Target, a Pseudomonas DUF6088 family protein (possibly a single domain): MKTLPQTILEQSRQLPEGGMLAARDFLHLGSRAAVDQAFSRLAKAGLLIRVLRGLYVAPVTSRFGTRAPAVEKVVQALAQKTQDVITDSGARAANGLG

Starting antibody Fv: VH: QVQLQQSGAELVKPGASVKLSCKASGYTFLLYFMYWVKQRPGQGLEWIGEIGFLNGEKNFNEKFKSKATLTVDKSSSTAYMQLSSLTSEDSAVYYCTRQGPKTYWGQGTLVTVSA VL: DIQMTQSPASLSVSVGETVTITCRASENIDGDLAWYQQKQGKSPQLLVYAASNLVDGVPSRFSGSGSGTQYSLKINSLQSEDFGSYYCQHIDEDTMTFGGGTKLEIK

The predicted pose of the binder on its target:
């Protein structure tokens, strides 16, 4: 059985560099408090970077070490994430149509 | 090498305002929040608020919402905190800090409010 | 908002003694607690994160422990450079909270 932090990390690894995880998209897996704590804990461990309130990106890991994602890719992902929220008419955590 | 360089000490009169700066270098500053912390002489640490460099998003300790204004200048990699309507209770050292997998603190800025 | 209650507020001890500083959270923080040391006139420096993980370069005489709402920092065989103030800290999405601090003084 995977824990909430393990599920978050697995999904982060499926994103391209600068890809963004929203804590609000994980509320089917736990309470708001539990999800927020899981993200905060991962960020303190260096496994995620908190770029905005409730929004996280993964560092880039390679054989040369770990680095932050390129800022322009994070900006692009943020713009896309904002557009998706507007297009979905405020819908959040709309699972099953991925 | 990560460095948070804060502005110099301030001696100000009650009722005035002061603007403190914190220049970030050595990391991808746009991806992180900057936190501000107050420490009165001989007393503990108090969180004032945070600001994200990416879009200027802010969050405050309720105690400081009307006292502090947080801004960032992306082009100079500098975070600012303005303190308004100064009183003797505002005499303190003010720190900026970046929290995360590693933590970094500025050297602090002493503000003295004196009639 | 989570409150952190730290004790004692001050402690007067001699070099070589062992000290324990405690921090109680108002609700379960699930080990999400840091400890800072602040020497007089200096910025705070992180000693321990996630309740028990020592920062690289911190002497092994420091140790953190605890879970749930109760946490401790222990300093074995205190040395002269250990005098100063100590703070616990918790950060969540909404707030950053410090304990009230413990001032460790030479007896």
């Amino acid at each position: 059985m995977k824990t909430l932090p393990q599920t978050i990390l697995e999904q982060s690894r499926q994103l391209p560099e600068g890809g963004m995880l929203a804590a609000r998209d994980f509320l089917h897996l736990g309470s708001r408090a539990a999800v927020d704590q899981a993200f905060s804990r991962l960020a303190k461990a260096g496994l995620l970077i908190r770029v905005l309130r409730g929004l996280y990106v993964a560092p880039v890991t390679s054989r040369f070490g770990t680095r932050a994602p390129a800022v322009e890719k994070v900006v692009q992902a943020l713009a896309q994430k904002t557009q998706d929220v507007i297009t979905d008419s405020g819908a959040r955590a709309a699972n099953g149509l991925g | 090498q990560v460095q948070l360089q804060q502005s110099g000490a301030e001696l100000v009169k009650p009722g005035a305002s002061v603007k403190l700066s914190c220049k970030a270098s050595g990391y991808t500053f746009l991806l992180y929040f900057m936190y501000w912390v107050k420490q009165r002489p001989g007393q503990g640490l108090e969180w004032i608020g945070e600001i994200g460099f990416l879009n200027g998003e802010k969050n405050f300790n309720e105690k400081f919402k009307s006292k502090a204004t947080l801004t960032v200048d992306k082009s100079s990699s500098t975070a600012y905190m303005q303190l308004s309507s100064l009183t003797s209770e505002d005499s303190a050292v003010y720190y900026c800090t970046r929290q995360g997998p590693k933590t970094y603190w500025g050297q602090g800025t002493l503000v003295t409010v004196s009639a | 908002d989570i409150q952190m209650t730290q004790s004692p507020a001050s402690l007067s001890v001699s070099v070589g003694e062992t000290v324990t500083i405690t921090c109680r959270a108002s609700e379960n923080i699930d080990g999400d607690l840091a400890w800072y040391q602040q020497k007089q006139g200096k910025s705070p420096q992180l000693l321990v994160y996630a309740a028990s993980n020592l920062v690289d370069g911190v002497p092994s005489r420091f140790s953190g422990s605890g879970s749930g709402t109760q946490y401790s920092l222990k300093i074995n065989s205190l040395q002269s450079e250990d005098f100063g103030s100590y703070y616990c800290q918790h950060i969540d999405e909404d707030t950053m909270t410090f304990g009230g601090g413990t001032k460790l003084e030479i007896k």

The site comprised a helical stretch from Q37 to A45, strand residues I49 to L52 and Y56, loop residues including R53 and P69, and helical V71, V74, V75 and L78. Target residues are unprefixed, while antibody residues are marked HC (heavy chain) or LC (light chain) and numbered sequentially along each chain. All structures and changes in binding were computed, and none was confirmed by measurement. Each variant was compared with the parent, the best design up to that point.

HC F33W + HC L54E replaced a phenylalanine lying against R50, V51 and L52 and a leucine touching L52 and L78. The variant ranked far lower. No reliable binding mode emerged, perhaps because of the larger ring, the charge beside hydrophobic residues, or both.

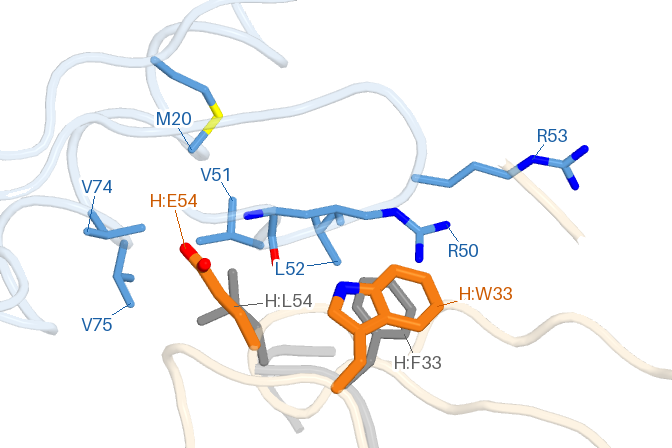
HC F33W + HC L54E overlaid on the parent's pose near R50, V51 and L52, with old side chains gray, new ones orange and target residues blue. Each close-up shows one of several predicted models, with close polar atoms joined by dashes; the description keeps to bonds found in a majority of the models.

In HC N59W + LC H90Q, the asparagine had only grazed R53 and the histidine had no persistent target contact. This pair fell far below the parent. Its placement was uncertain, and the sparse original contacts did not explain why.

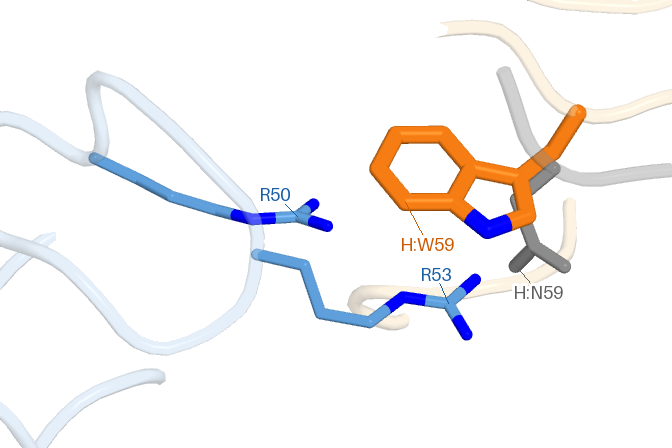
HC N59W beside R50 and R53.

HC L54F + LC D30E changed the leucine on L52 and L78 and an aspartate salt-bridged to R41. It ranked lower. HC F54 touched V75 and L78 but not L52, while LC E30 lay against Q37 and held R41 only through its backbone. LC D32 gained a hydrogen bond to S40, and LC I91 lost one to K44. The longer side chains may have shifted the fit.

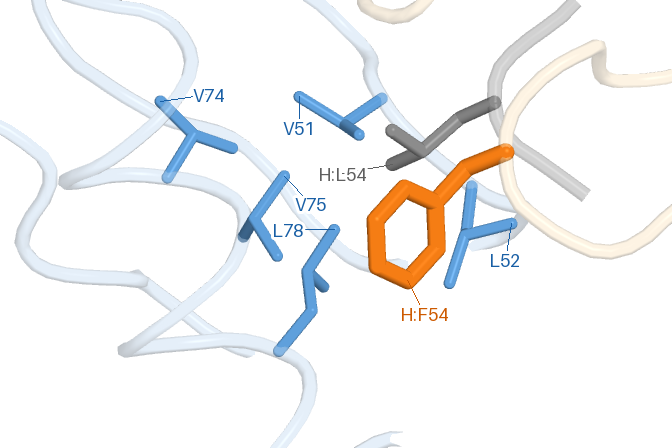
HC L54F among L52, V75 and L78.

HC L31I + LC E93D altered two well-connected residues. The leucine nestled among V51, P69, V71 and V74, and the glutamate formed a salt bridge with R50 and hydrogen bonds to Y56 and the G54 backbone. The ranking dropped steeply. No dependable pose was found; isoleucine's earlier branching may have fitted poorly, or aspartate may have been too short.

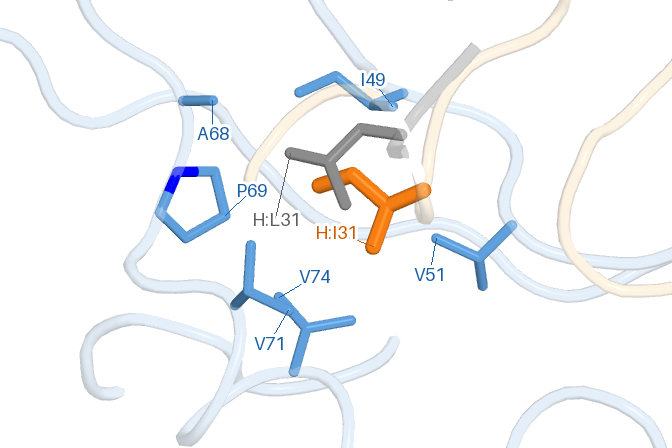
HC L31I near V51, P69, V71 and V74.

HC L30P + HC Y32W replaced residues resting on V71 and I49, respectively. The variant ranked much lower. Both contacts survived, leaving the drop unexplained, although proline or the bulkier ring could have strained the first HC loop.

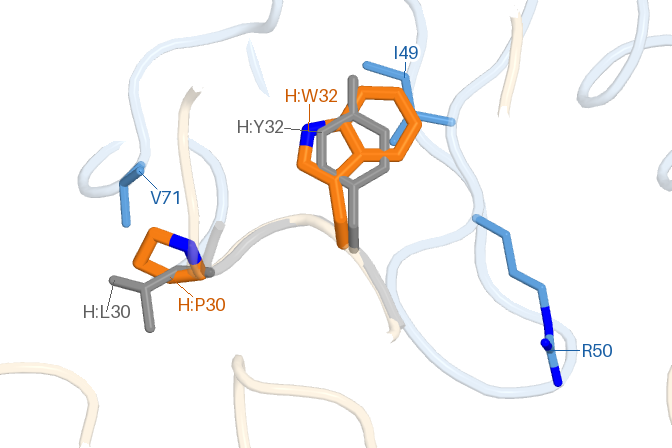
HC L30P + HC Y32W with I49, R50 and V71.

LC I91S changed a residue whose backbone hydrogen-bonded to K44. It ranked higher and became the parent. Serine kept that bond and added another through its hydroxyl, probably suiting the lysine's charged tip better than a hydrocarbon did. LC E93 also lost contact with the like-charged D36.

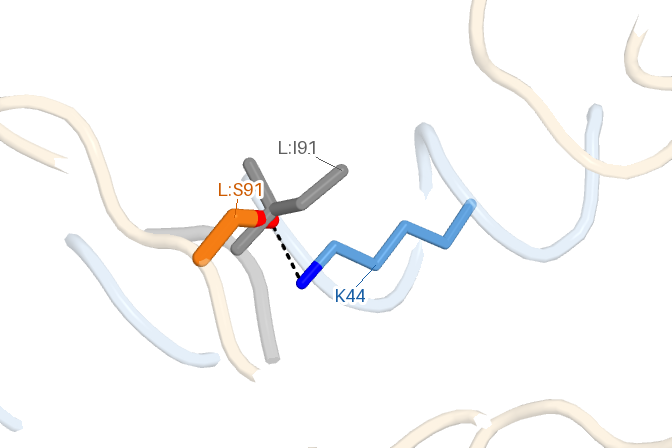
LC I91S beside K44.

HC E50W + LC D30W removed a glutamate salt-bridged to R50 and an aspartate that now touched Q37 and bonded to R41 through its backbone. This combination ranked far lower. LC W30 retained both contacts, but HC W50 lay against R53, and LC E93 came close to D36. Losing the R50 salt bridge was a plausible contributor.

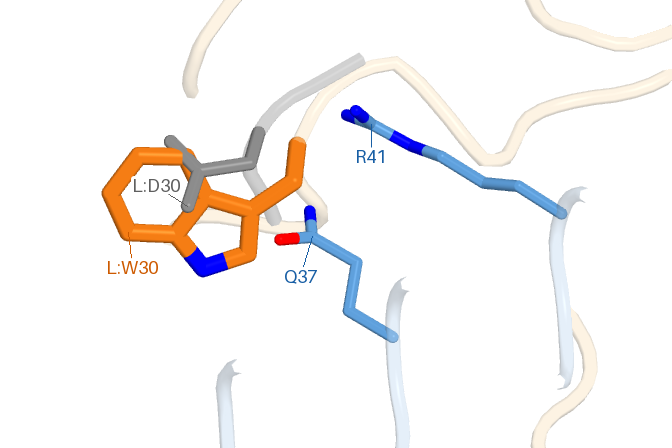
LC D30W with Q37 and R41.

HC L30D + HC L31T put polar residues in place of the two leucines covering V71 and its hydrophobic neighbours. The result ranked well below the parent. Neither new residue held a lasting target contact, and HC F29 touched V71 instead. Short polar side chains presumably could not cover this greasy patch.

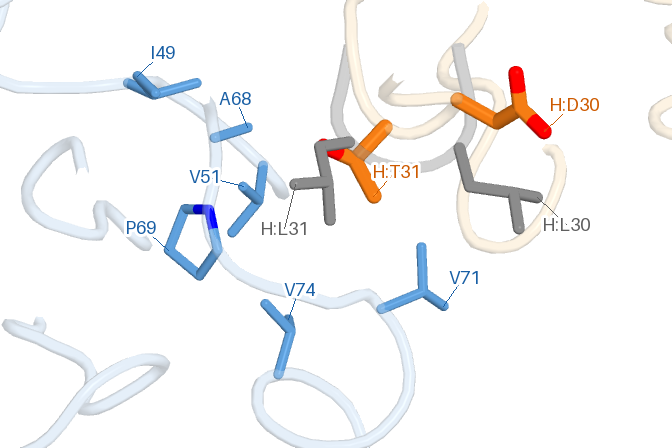
HC L30D + HC L31T near V51, P69, V71 and V74.

HC Y32W + LC S91P swapped the tyrosine on I49 and the serine bonded to K44. The pair ranked far lower. It had no trustworthy pose. Proline lacks serine's hydroxyl and constrains the backbone, but the tryptophan had also appeared in an earlier poor variant, so either could have been responsible.

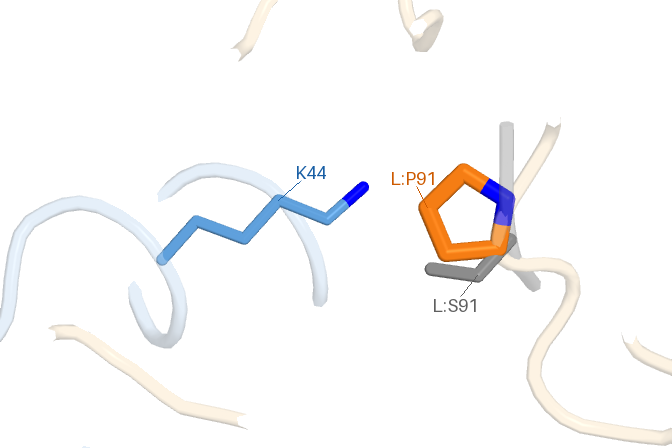
LC S91P beside K44.

HC E50F changed only the glutamate paired with R50. It ranked lower. Like tryptophan, phenylalanine settled against R53, and the same rearrangements followed: HC E57 left L52 and formed a salt bridge with R53, and LC I29 lost its backbone bond to Q37. This single swap suggested that an aromatic ring could not replace the acid facing R50.

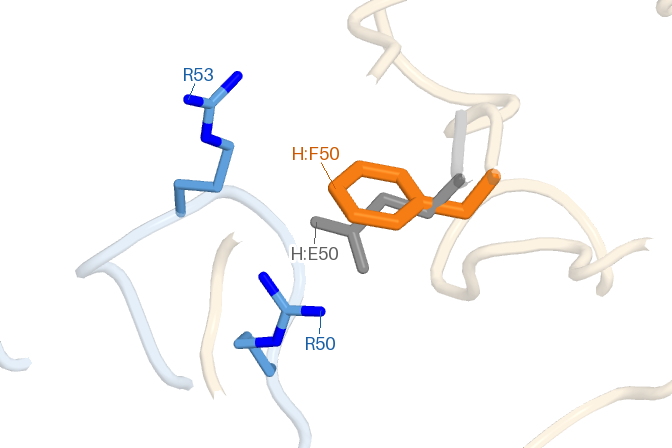
HC E50F with R50 and R53.

HC L31I + LC S91P revisited the leucine in the V51, P69, V71 and V74 patch and the serine at K44. Its rank was much lower. The complex could not be modelled with confidence. Both swaps had now featured in two poor variants, but neither had been tested alone.

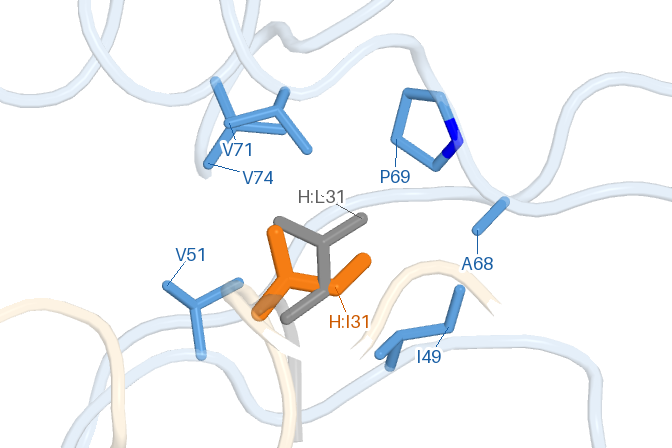
HC L31I among V51, P69, V71 and V74.

HC N55L + LC D30N replaced an asparagine touching L52 and the aspartate next to Q37 and R41. The variant ranked higher, and both swaps were carried forward. HC L55 offered L52 a hydrophobic partner, while LC N30 added a hydrogen bond to Q37 and kept its backbone bond to R41. Either may have outweighed the loss of a backbone bond from LC E93 to R50.

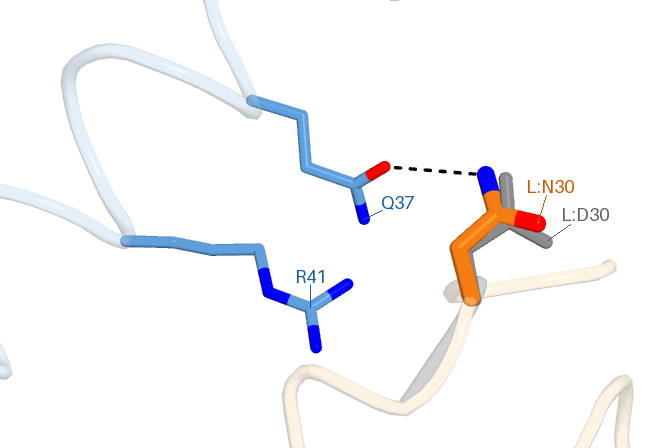
LC D30N beside Q37 and R41.

In HC P101L + LC I29V, the proline had rested on K44, A45 and G46, and the isoleucine's backbone had bonded to Q37. These swaps lowered the ranking. LC V29 kept its bond, whereas HC L101 touched G46, I49 and P59, and HC E57 lost a hydrogen bond to the R53 backbone. The compact, rigid proline may have seated its loop better.

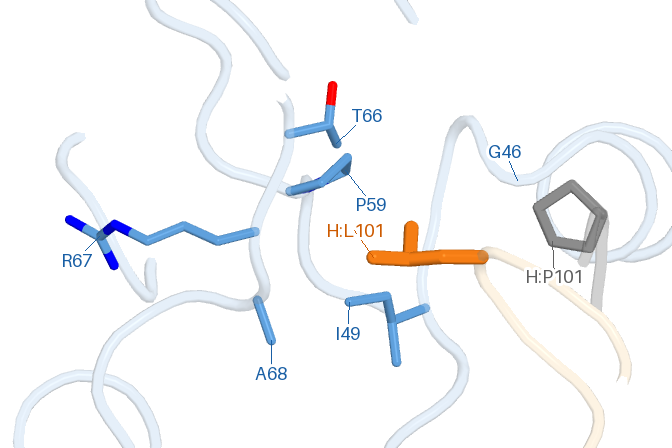
HC P101L near G46, I49 and P59, with the parent overlaid on the new pose.

HC F53P + LC D92T changed two residues with no sustained target contact. The pair ranked higher and became the parent. Neither new residue engaged the target, but HC F33 regained contact with V51 and LC E93 lay against R50. The benefit was probably indirect, perhaps through loop shape, and could not be assigned to either swap.

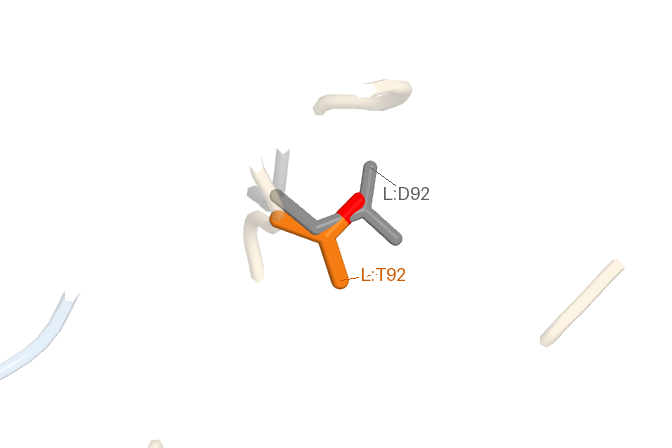
LC D92T, with no target residue close enough to be drawn.

LC G31Y put a ring in place of a glycine that just brushed R41. It ranked about level with the parent, which was retained. The tyrosine also made only marginal contact with R41, so its bulk apparently added little.

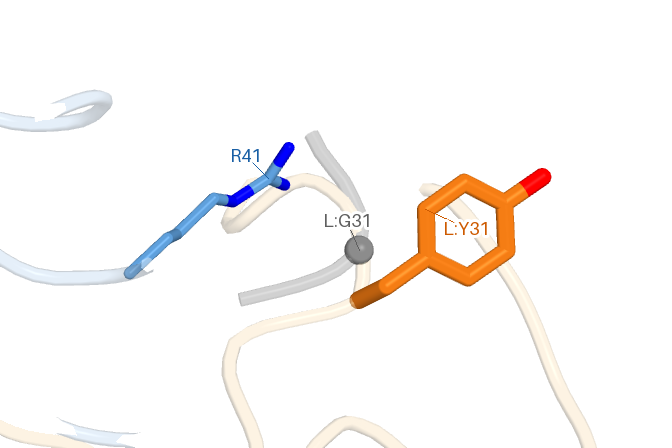
LC G31Y near R41.

The best design carried HC F53P + HC N55L + LC D30N + LC I91S + LC D92T. It ranked far higher than the starting antibody, with a confidently predicted interface.

Final sequence: VH: QVQLQQSGAELVKPGASVKLSCKASGYTFLLYFMYWVKQRPGQGLEWIGEIGPLLGEKNFNEKFKSKATLTVDKSSSTAYMQLSSLTSEDSAVYYCTRQGPKTYWGQGTLVTVSA VL: DIQMTQSPASLSVSVGETVTITCRASENINGDLAWYQQKQGKSPQLLVYAASNLVDGVPSRFSGSGSGTQYSLKINSLQSEDFGSYYCQHSTEDTMTFGGGTKLEIK

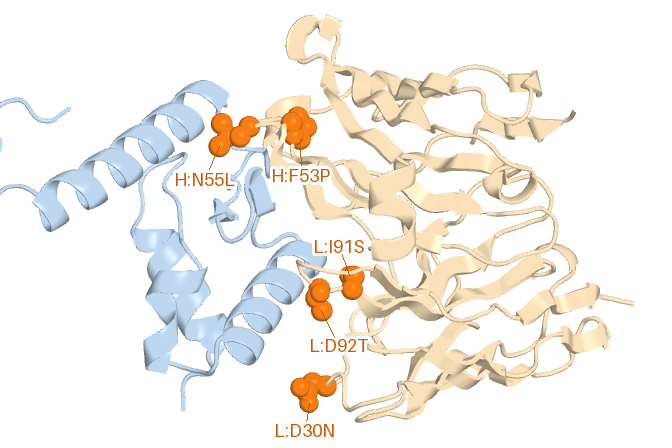
The final complex, with the target pale blue, the antibody pale orange and side chains differing from the start as orange spheres.

Overall, the predictions favored hydrophobic cover for the target's strand and nearby helix: leucines at HC 30 and 31 on the V71 patch, HC Y32 on I49, HC F33 along R50 to L52, and leucines at HC 54 and 55 on L52. The basic R50 and R53 were matched by the acids HC E50, LC E93 and LC D94. K44 was served by LC D32 and a small hydroxyl at LC 91, while a neutral amide at LC 30 sufficed beside R41.

The predictions argued against aromatics at HC 50 and, less conclusively because the swaps were paired, against polar residues on the hydrophobic patches, larger rings at HC 32 and 33, isoleucine at HC 31, a shorter acid at LC 93 and proline at LC 91.